Student: What is the starting design, and how does it sit on its target?

Tutor: It is a 69-residue minibinder against a bacterial sugar kinase.

Target: MERAVLVTKPTAWEELLVRFGTHGQARFWLERAGEDVDAIEAEHERYHTALGAVRRQIPGELRVQVLGRDLLPQYRFDASDVVVVLGPDGLVVNAAKYLAGQPVVAINPDPESIEGVLLPVEIDQASRAIARAVRHDAALRAISMAEAMTSDGQRLLAMNDLYIGARTHVSSRYTLDHGGRSERHSSSGVIVSTGAGSTGWLRSVIAGARGVAVACGGAVPLAPEDVRFAWDAEKLVFAVREPFPSVASGAEVVWGEVTRRAPLRLTSHMAEGGAIFGDGVEADFLPFRRGVSVTVGVSAQKTWLVTP

Starting binder: GRDRERFIRSALWQLILYYYLQYRKARSPAEKEEAIRAARDQLERAARRFGGVNADELFERFLRIVRAS

A model of the two together, with the target as the first chain:
């Protein structure tokens, strides 16, 4: 390892200063809007204090590149990079899309305020974590990624989940192929979850279903936690949201595991408004228009998270 | 109205999925049979609660998912 790439994001205060131009104008308008400006500035100061502390802990023999979040899509990571991410969790998720095996030292900038499920390294551990990554002596936690590949040549990675369906509130229409079965759907779309994502959208589907069962007075032995699976699992899980059975659509192929031996494929029947996006980021969606097929599988690329 | 019908359709789908996942977790024939029985019981309860819903049709939808898996 010869370079550390320190990935950062603008603080809320910095984003507001861009919008308002000056400290005084930002403070004036936010206070009139009822915002706690002192708390926003304090968060900014804590982040930059953490950033300074982390920078001082990077070994002197490494070149240091500081990389803002917005430059991630244009940046070319080197195979010899150690990637240091100064939280939040969403910044780890965002950076991971652009990596190809580099170790990730994910640091919690504010453990008192941030749980940081993907931020196992505290600021005072940064020197040791980075040094171990450089020596190839770090304990690594593998995180499997979901990959969507379209028939028109586009690709998208997700750490938690993929959504495939209509962008708006209209019905999602497609043919779903899985496990040797093919079924036309009219639905609220398809969610595909990784192991890391199984505590998110997938869990909430089960929690909602359990709530309905309780309201109807039935037994509810399945807990939302029971759908969880390992972060490094070589599988994904898909669920079809609210499939509508009719003469033109089915509701039998509605849940399954995606593996190398059982890939998932959807073919769009939506003239417009079809989308594929990952991790709740709709802005970067892939078009999923009539005639486009998407194949979903476990990516060969993993995120390699350094543990302290 | 239309909003009520959509809500009921969504709720019934959630129940079918919930008990299908319970079925998938079963590790023995006895546990699978119990999961199927629980699904039938719950769908009958839902049919009584929502009215205008055929419990046998709901249970057949559940069984089709089981057979497709």
């Amino acid at each position: 390892m010869e370079r550390a790439v320190l990935v950062t994001k603008p603080t809320a205060w910095e984003e507001l200063l861009v919008r308002f131009g000056t400290h005084g104008q930002a403070r004036f308008w936010l206070e009139r809007a009822g915002e706690d400006v002192d708390a926003i500035e304090a968060e900014h100061e804590r982040y930059h204090t953490a950033l300074g502390a982390v920078r001082r802990q990077i070994p002197g023999e490494l070149r240091v590149q500081v990389l803002g979040r917005d430059l991630l899509p244009q940046y070319r990571f080197d195979a010899s990079d150690v990637v240091v991410v100064l939280g939040p969790d969403g910044l780890v998720v965002n950076a991971a899309k652009y990596l190809a095996g580099q170790p990730v030292v994910a640091i919690n900038p504010d453990p008192e305020s941030i749980e940081g499920v993907l931020l196992p390294v505290e600021i005072d551990q940064a020197s040791r974590a980075i040094a171990r990554a450089v020596r190839h002596d770090a304990a690594l936690r593998a995180i499997s990624m979901a990959e969507a590949m379209t028939s028109d040549g586009q690709r998208l990675l997700a750490m938690n989940d993929l959504y495939i369906g209509a962008r708006t509130h209209v019905s999602s229409r497609y043919t779903l192929d899985h496990g040797g079965r093919s079924e036309r759907h009219s639905s609220s779309g398809v969610i595909v979850s990784t192991g890391a994502g199984s505590t998110g959208w997938l869990r909430s589907v089960i929690a909602g279903a359990r709530g309905v069962a309780v309201a109807c007075g039935g037994a509810v032995p399945l807990a939302p936690e029971d759908v969880r699976f390992a972060w490094d699992a070589e599988k994904l899980v898909f669920a079809v949201r609210e499939p509508f059975p009719s003469v033109a659509s089915g509701a039998e192929v509605v849940w399954g595991e995606v593996t190398r031996r059982a890939p998932l494929r959807l073919t769009s029947h939506m003239a417009e408004g079809g989308a594929i996006f990952g991790d709740g980021v709709e802005a970067d969606f892939l078009p999923f228009r009539r005639g486009v097929s998407v194949t979903v599988g476990v990516s060969a690329q993993k995120t390699w998270l350094v543990t302290p | 109205g239309r909003d009520r019908e959509r809500f009921i359709r969504s709720a019934l789908w959630q129940l079918i999925l919930y008990y299908y996942l319970q079925y998938r977790k079963a590790r023995s024939p006895a546990e699978k049979e119990e999961a199927i029985r629980a699904a039938r019981d719950q769908l009958e309860r839902a049919a009584r609660r929502f009215g205008g819903v055929n419990a046998d049709e709901l249970f057949e939808r559940f069984l089709r998912i089981v057979r497709a898996s």

Every structure and binding outcome here is a computational prediction, not a measurement. The binder's first helix lies along the target's Ala209 to Leu222 stretch and against Trp255, flanked by its other two helices. Residues numbered above 69 are always the target's.

Student: Binder Ala11 touches Val212, and Arg64 touches Glu252. Do alanine 11 to glycine and arginine 64 to lysine undermine the design?

Tutor: Yes, predicted binding weakens. Lys64 keeps its contact, but Gly11 hardly reaches Val212 and may loosen the helix.

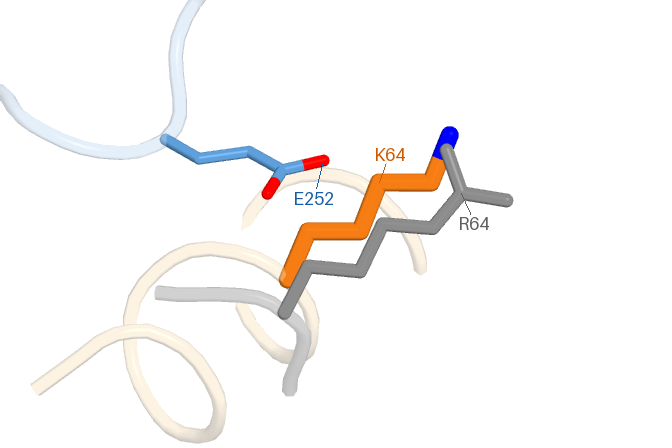
Arginine 64 to lysine beside Glu252, with the old side chain gray, the new orange and target residues blue. The close-ups each come from a single predicted structure, whose polar contacts are dashed; some don't hold up in repeat predictions, and the text doesn't count them.

Student: Trp13 rests against Glu242, Pro243 and Val254. What happens with tryptophan 13 to leucine, plus arginine 64 to lysine?

Tutor: Predicted binding drops sharply. Leu13 keeps Pro243 but shifts toward Pro245 and Ala251, while Lys64 only grazes Glu252. Leucine probably cannot cover what the broad ring does.

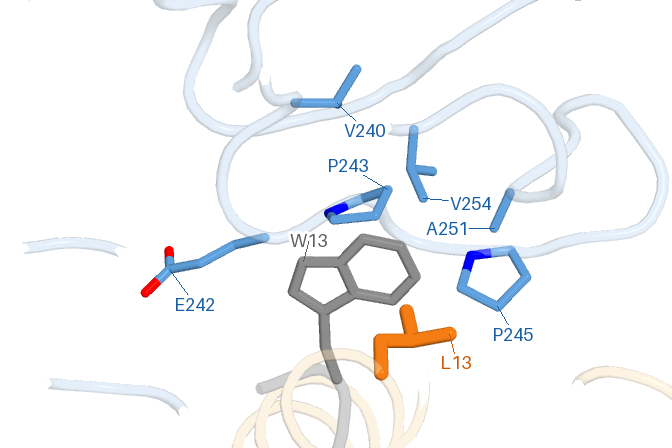
Tryptophan 13 to leucine near Glu242, Pro243 and Val254.

Student: Tyr18 contacts Ile206, Ala209 and Arg210, and hydrogen-bonds to the backbone of Val220 and Leu222. With tyrosine 18 to arginine and arginine 64 to glutamine, does the binder hold as well?

Tutor: No, far less well in the prediction, with no reliable placement. A positive charge probably suits this largely nonpolar site poorly.

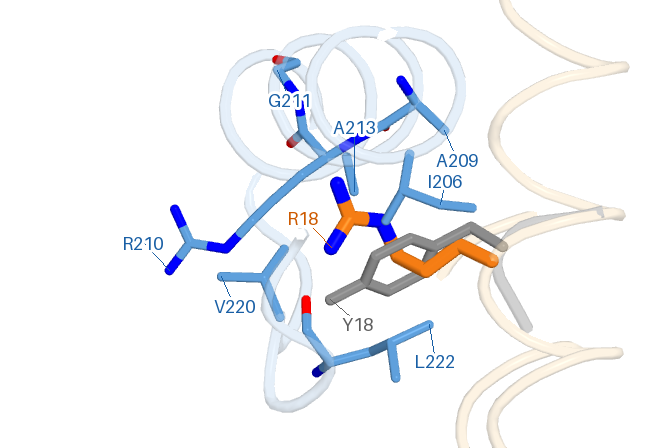
Tyrosine 18 to arginine, overlaid on the earlier pose near Arg210 and Leu222.

Student: Leu15 touches Val212 and Ala213, and Ala68's backbone bonds to Arg181. Do leucine 15 to valine, tyrosine 18 to glutamate and alanine 68 to serine improve binding?

Tutor: No, predicted binding declines steeply, and the pose is uncertain. Losing Tyr18's ring is again a suspect, though not isolated.

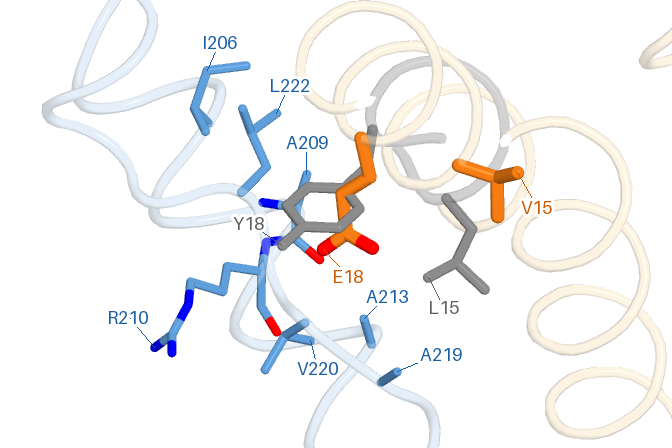
Tyrosine 18 to glutamate and leucine 15 to valine, overlaid on the earlier pose near Ala209 and Ala213.

Student: Arg45 bonds to Gly217's backbone. Do arginine 45 to leucine and alanine 68 to glutamate undermine the running best?

Tutor: Yes, severely, in the model. Leu45 cannot make that bond. Glu68 forms a salt bridge with Arg181 but also nears Glu252, so repulsion may offset it.

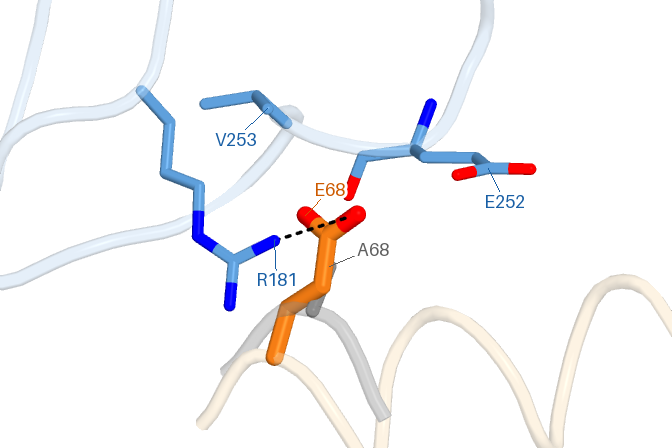
Alanine 68 to glutamate near Arg181 and Glu252.

Student: Leu17 and Leu21 lean on Trp255, and Leu21 also on Ile206. What follows from leucine 17 to glycine, leucine 21 to phenylalanine and arginine 64 to lysine?

Tutor: Predicted binding falls greatly, and no dependable pose emerges. Glycine plausibly uncovers Trp255 and destabilizes the helix.

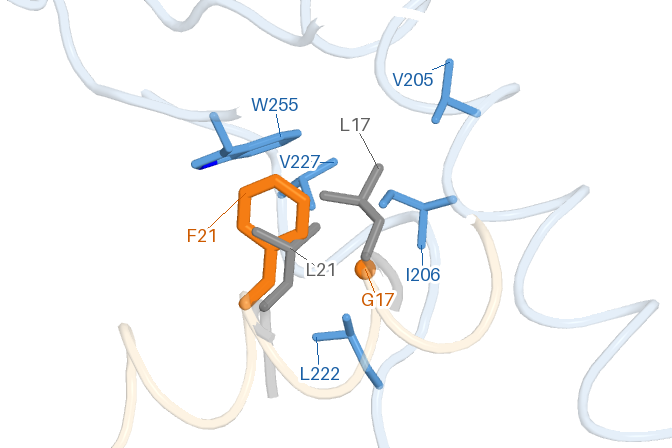
Leucine 21 to phenylalanine and leucine 17 to glycine, overlaid on the earlier pose near Ile206 and Trp255.

Student: Tyr19 bonds to Ala219's backbone, and Gln22 touches Pro221. Does the grip last with tyrosine 19 to phenylalanine and glutamine 22 to tyrosine?

Tutor: Yes, it is predicted to tighten, making this the running best. The bond goes, but both new rings meet Pro221, as does Tyr18. Aromatic faces often stack well against proline.

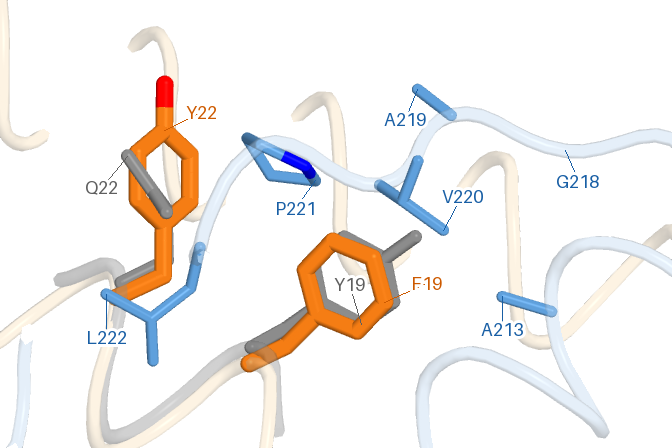
Tyrosine 19 to phenylalanine and glutamine 22 to tyrosine around Pro221.

Student: Here Tyr18 bonds to Leu222, Gln42 touches Ala213, and Phe50 touches Cys216. Are tyrosine 18 to phenylalanine, glutamine 42 to arginine and phenylalanine 50 to isoleucine an improvement?

Tutor: No, predicted binding declines. Phe18 stays in place without its hydrogen bond, and Ile50 loses steady contact. Arg42's new backbone bonds apparently do not compensate.

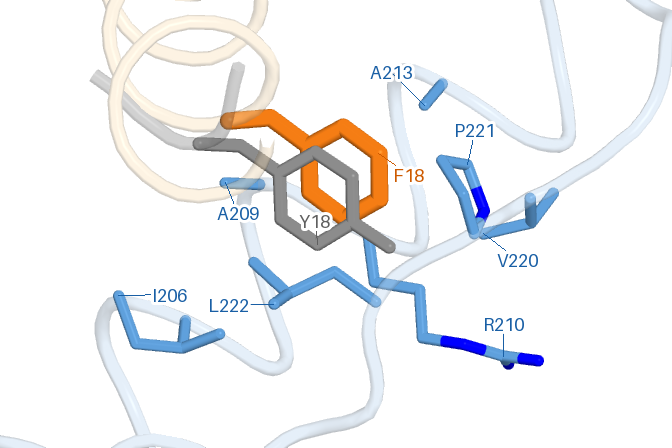
Tyrosine 18 to phenylalanine among Ala209, Arg210 and Leu222.

Student: Arg24 touches Trp255, and Arg61 touches Pro245. Do tyrosine 18 to lysine, arginine 24 to glutamate and arginine 61 to histidine undermine things?

Tutor: Yes, predicted binding is far weaker, with no trustworthy pose. Each charged replacement for Tyr18 so far shares this result, though always alongside other edits.

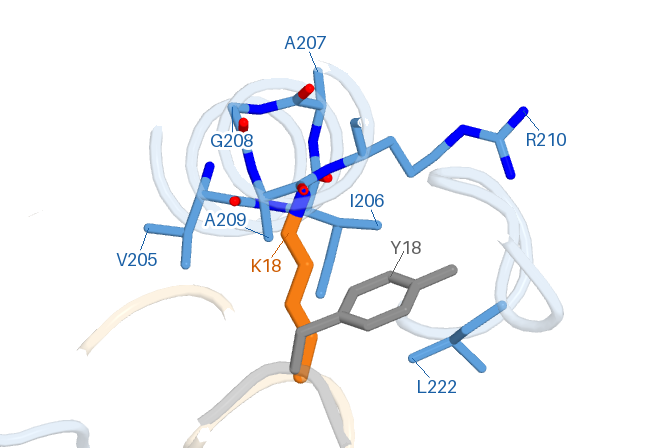
Tyrosine 18 to lysine, overlaid on the earlier pose near Ile206 and Arg210.

Student: Leu21 and Arg24 flank Trp255, and Ala68 meets Arg181 and Glu252. What about leucine 21 to phenylalanine, arginine 24 to lysine and alanine 68 to leucine?

Tutor: Predicted binding decreases. Phe21 adds nonpolar partners, including Leu202 and Val237, and Leu68 keeps the backbone bond. But Lys24 only brushes Trp255, and Trp13 loses Glu242, so the extra bulk may shift the fit.

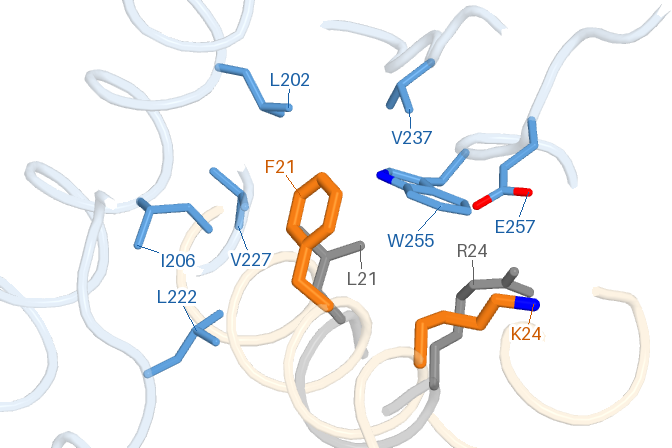
Leucine 21 to phenylalanine and arginine 24 to lysine near Ile206 and Trp255.

Student: Gln14 bonds to Ala209's backbone, and Arg61 rests on Pro245. Does the binder hold as well with glutamine 14 to alanine and arginine 61 to glutamine?

Tutor: Yes, and better in the prediction, so this becomes the running best. Ala14 still touches Ala209, Gln61 bonds to Ala251's backbone, and Arg9 to Glu242's. A small residue may let the helix settle closer, though either edit could be responsible.

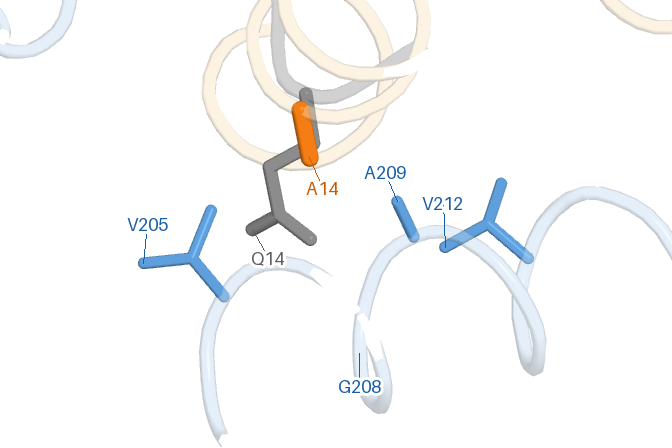
Glutamine 14 to alanine beside Ala209 and Val212.

Student: Phe19 touches Pro221, and Arg49 bonds to Ala215's backbone. Do phenylalanine 19 to tyrosine and arginine 49 to lysine improve binding?

Tutor: No, predicted binding is on a par, and neither edit is kept. Tyr19 regains the Ala219 bond while Lys49 loses the one to Ala215, perhaps an even trade.

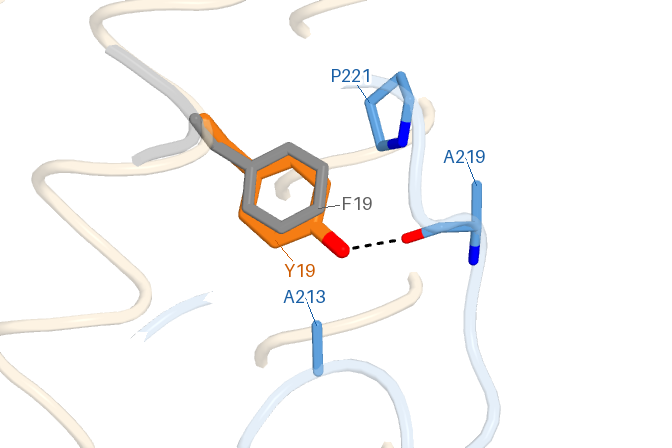
Phenylalanine 19 to tyrosine near Ala219 and Pro221.

Student: Phe50 meets Cys216, Arg64 meets Glu252, and Ile65 meets Val254. Do phenylalanine 50 to tyrosine, arginine 64 to proline and isoleucine 65 to leucine undermine the running best?

Tutor: Yes, predicted binding weakens. Pro64 and Leu65 keep those partners, but Tyr50 scarcely reaches Cys216, and Arg9 loses Glu242. Proline may also distort the third helix.

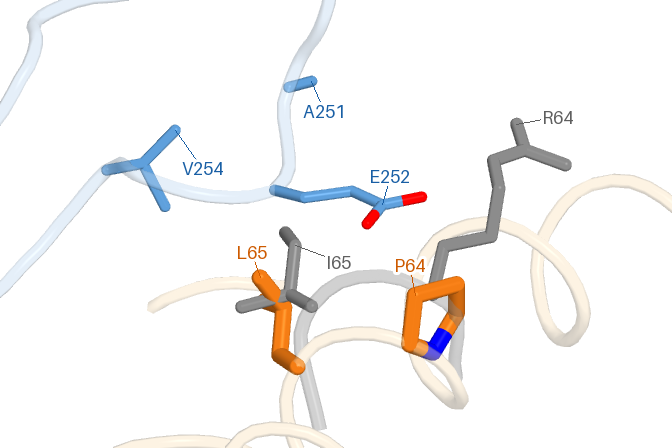
Isoleucine 65 to leucine and arginine 64 to proline near Glu252 and Val254.

Student: Gln42 lies against Ala213. What happens with glutamine 42 to threonine, plus arginine 49 to lysine?

Tutor: Predicted binding stays put, as does the running best. Thr42 bonds to Ala219's backbone, possibly making up for the Ala215 bond that Lys49 lacks.

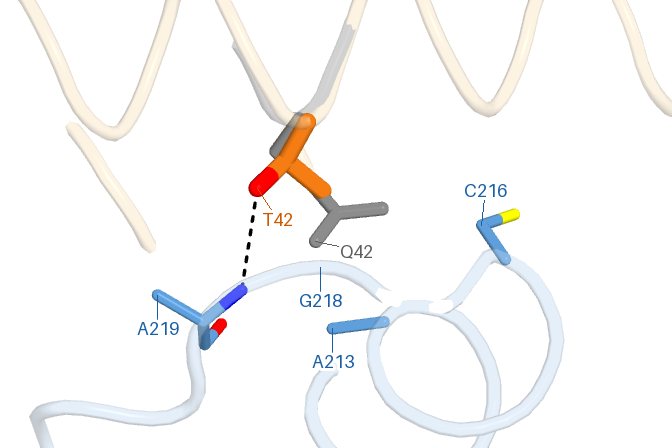
Glutamine 42 to threonine near Ala213 and Ala219.

Student: Arg9 bonds to Glu242, and Ile65 rests on Val254. Does the hold survive arginine 9 to serine and isoleucine 65 to phenylalanine?

Tutor: No, it is predicted to be far weaker. Ser9 hardly reaches Glu242, Phe65 extends to Trp255, and Trp13 loses Pro243. The new ring may crowd Trp13.

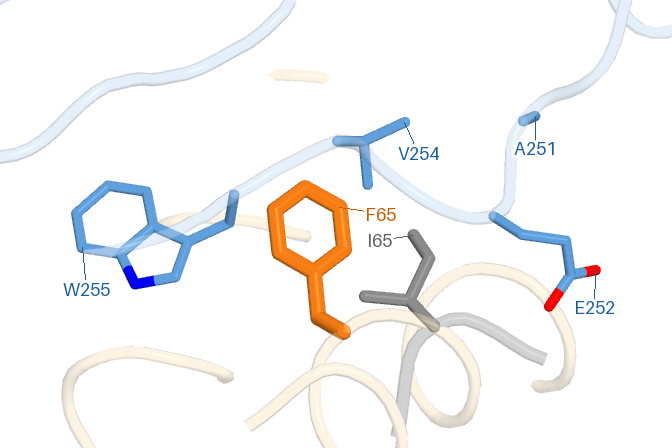
Isoleucine 65 to phenylalanine beside Val254 and Trp255.

Student: Leu17 touches Trp255, Phe19 touches Pro221, and Lys25 contacts Leu222 and Asp226. Do leucine 17 to phenylalanine, phenylalanine 19 to tyrosine and lysine 25 to methionine improve binding?

Tutor: Yes, predicted binding improves, giving a new running best. Phe17 spans Ala239 and Trp255, Tyr19 bonds to Ala219, and Met25 meets Leu222 and Val227. Fuller nonpolar coverage is a likely reason.

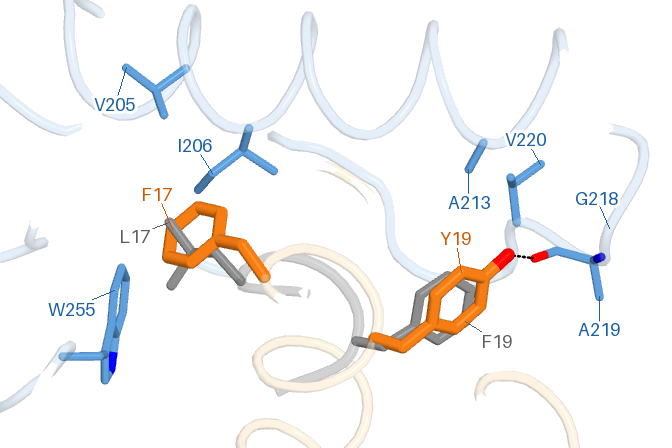
Leucine 17 to phenylalanine and phenylalanine 19 to tyrosine near Trp255 and Ala219.

Student: Which design is best overall?

Tutor: That last one, confidently placed and predicted to bind far better than the start. It carries Ala14, Phe17, Tyr22, Met25 and Gln61, with Tyr19 restored.

Final binder: GRDRERFIRSALWALIFYYYLYYRMARSPAEKEEAIRAARDQLERAARRFGGVNADELFEQFLRIVRAS

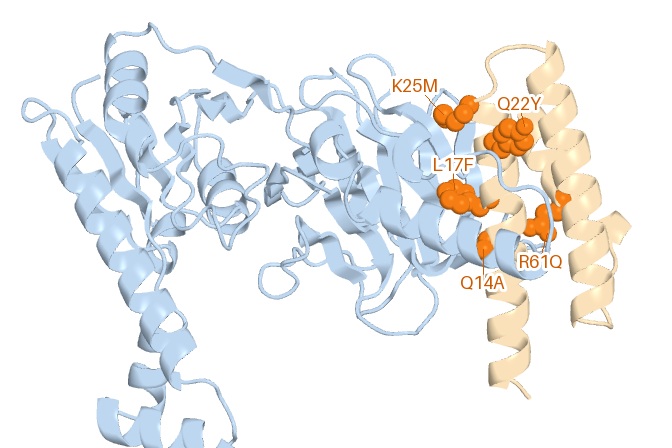
The final complex, with the target pale blue, the binder pale orange and changed side chains as orange spheres.

Student: What does this target want from a binder?

Tutor: The predictions favor an aromatic-rich first helix: Trp13 by Pro243, Phe17 and Leu21 against Trp255, Tyr22 on Pro221, and Tyr18 pairing a nonpolar ring with backbone hydrogen bonds. They also favor small Ala14, nonpolar Met25 and hydrogen-bond donors at 42 and 45 facing the target's exposed backbone. Position 19 accepts tyrosine or phenylalanine, and 49 arginine or lysine.

Since the edits come in groups, individual blame is uncertain, but the predictions argue against charge at 18, shrinking 9 or 13, phenylalanine at 21 or 65, glutamate at 68, and glycine or proline within the helices.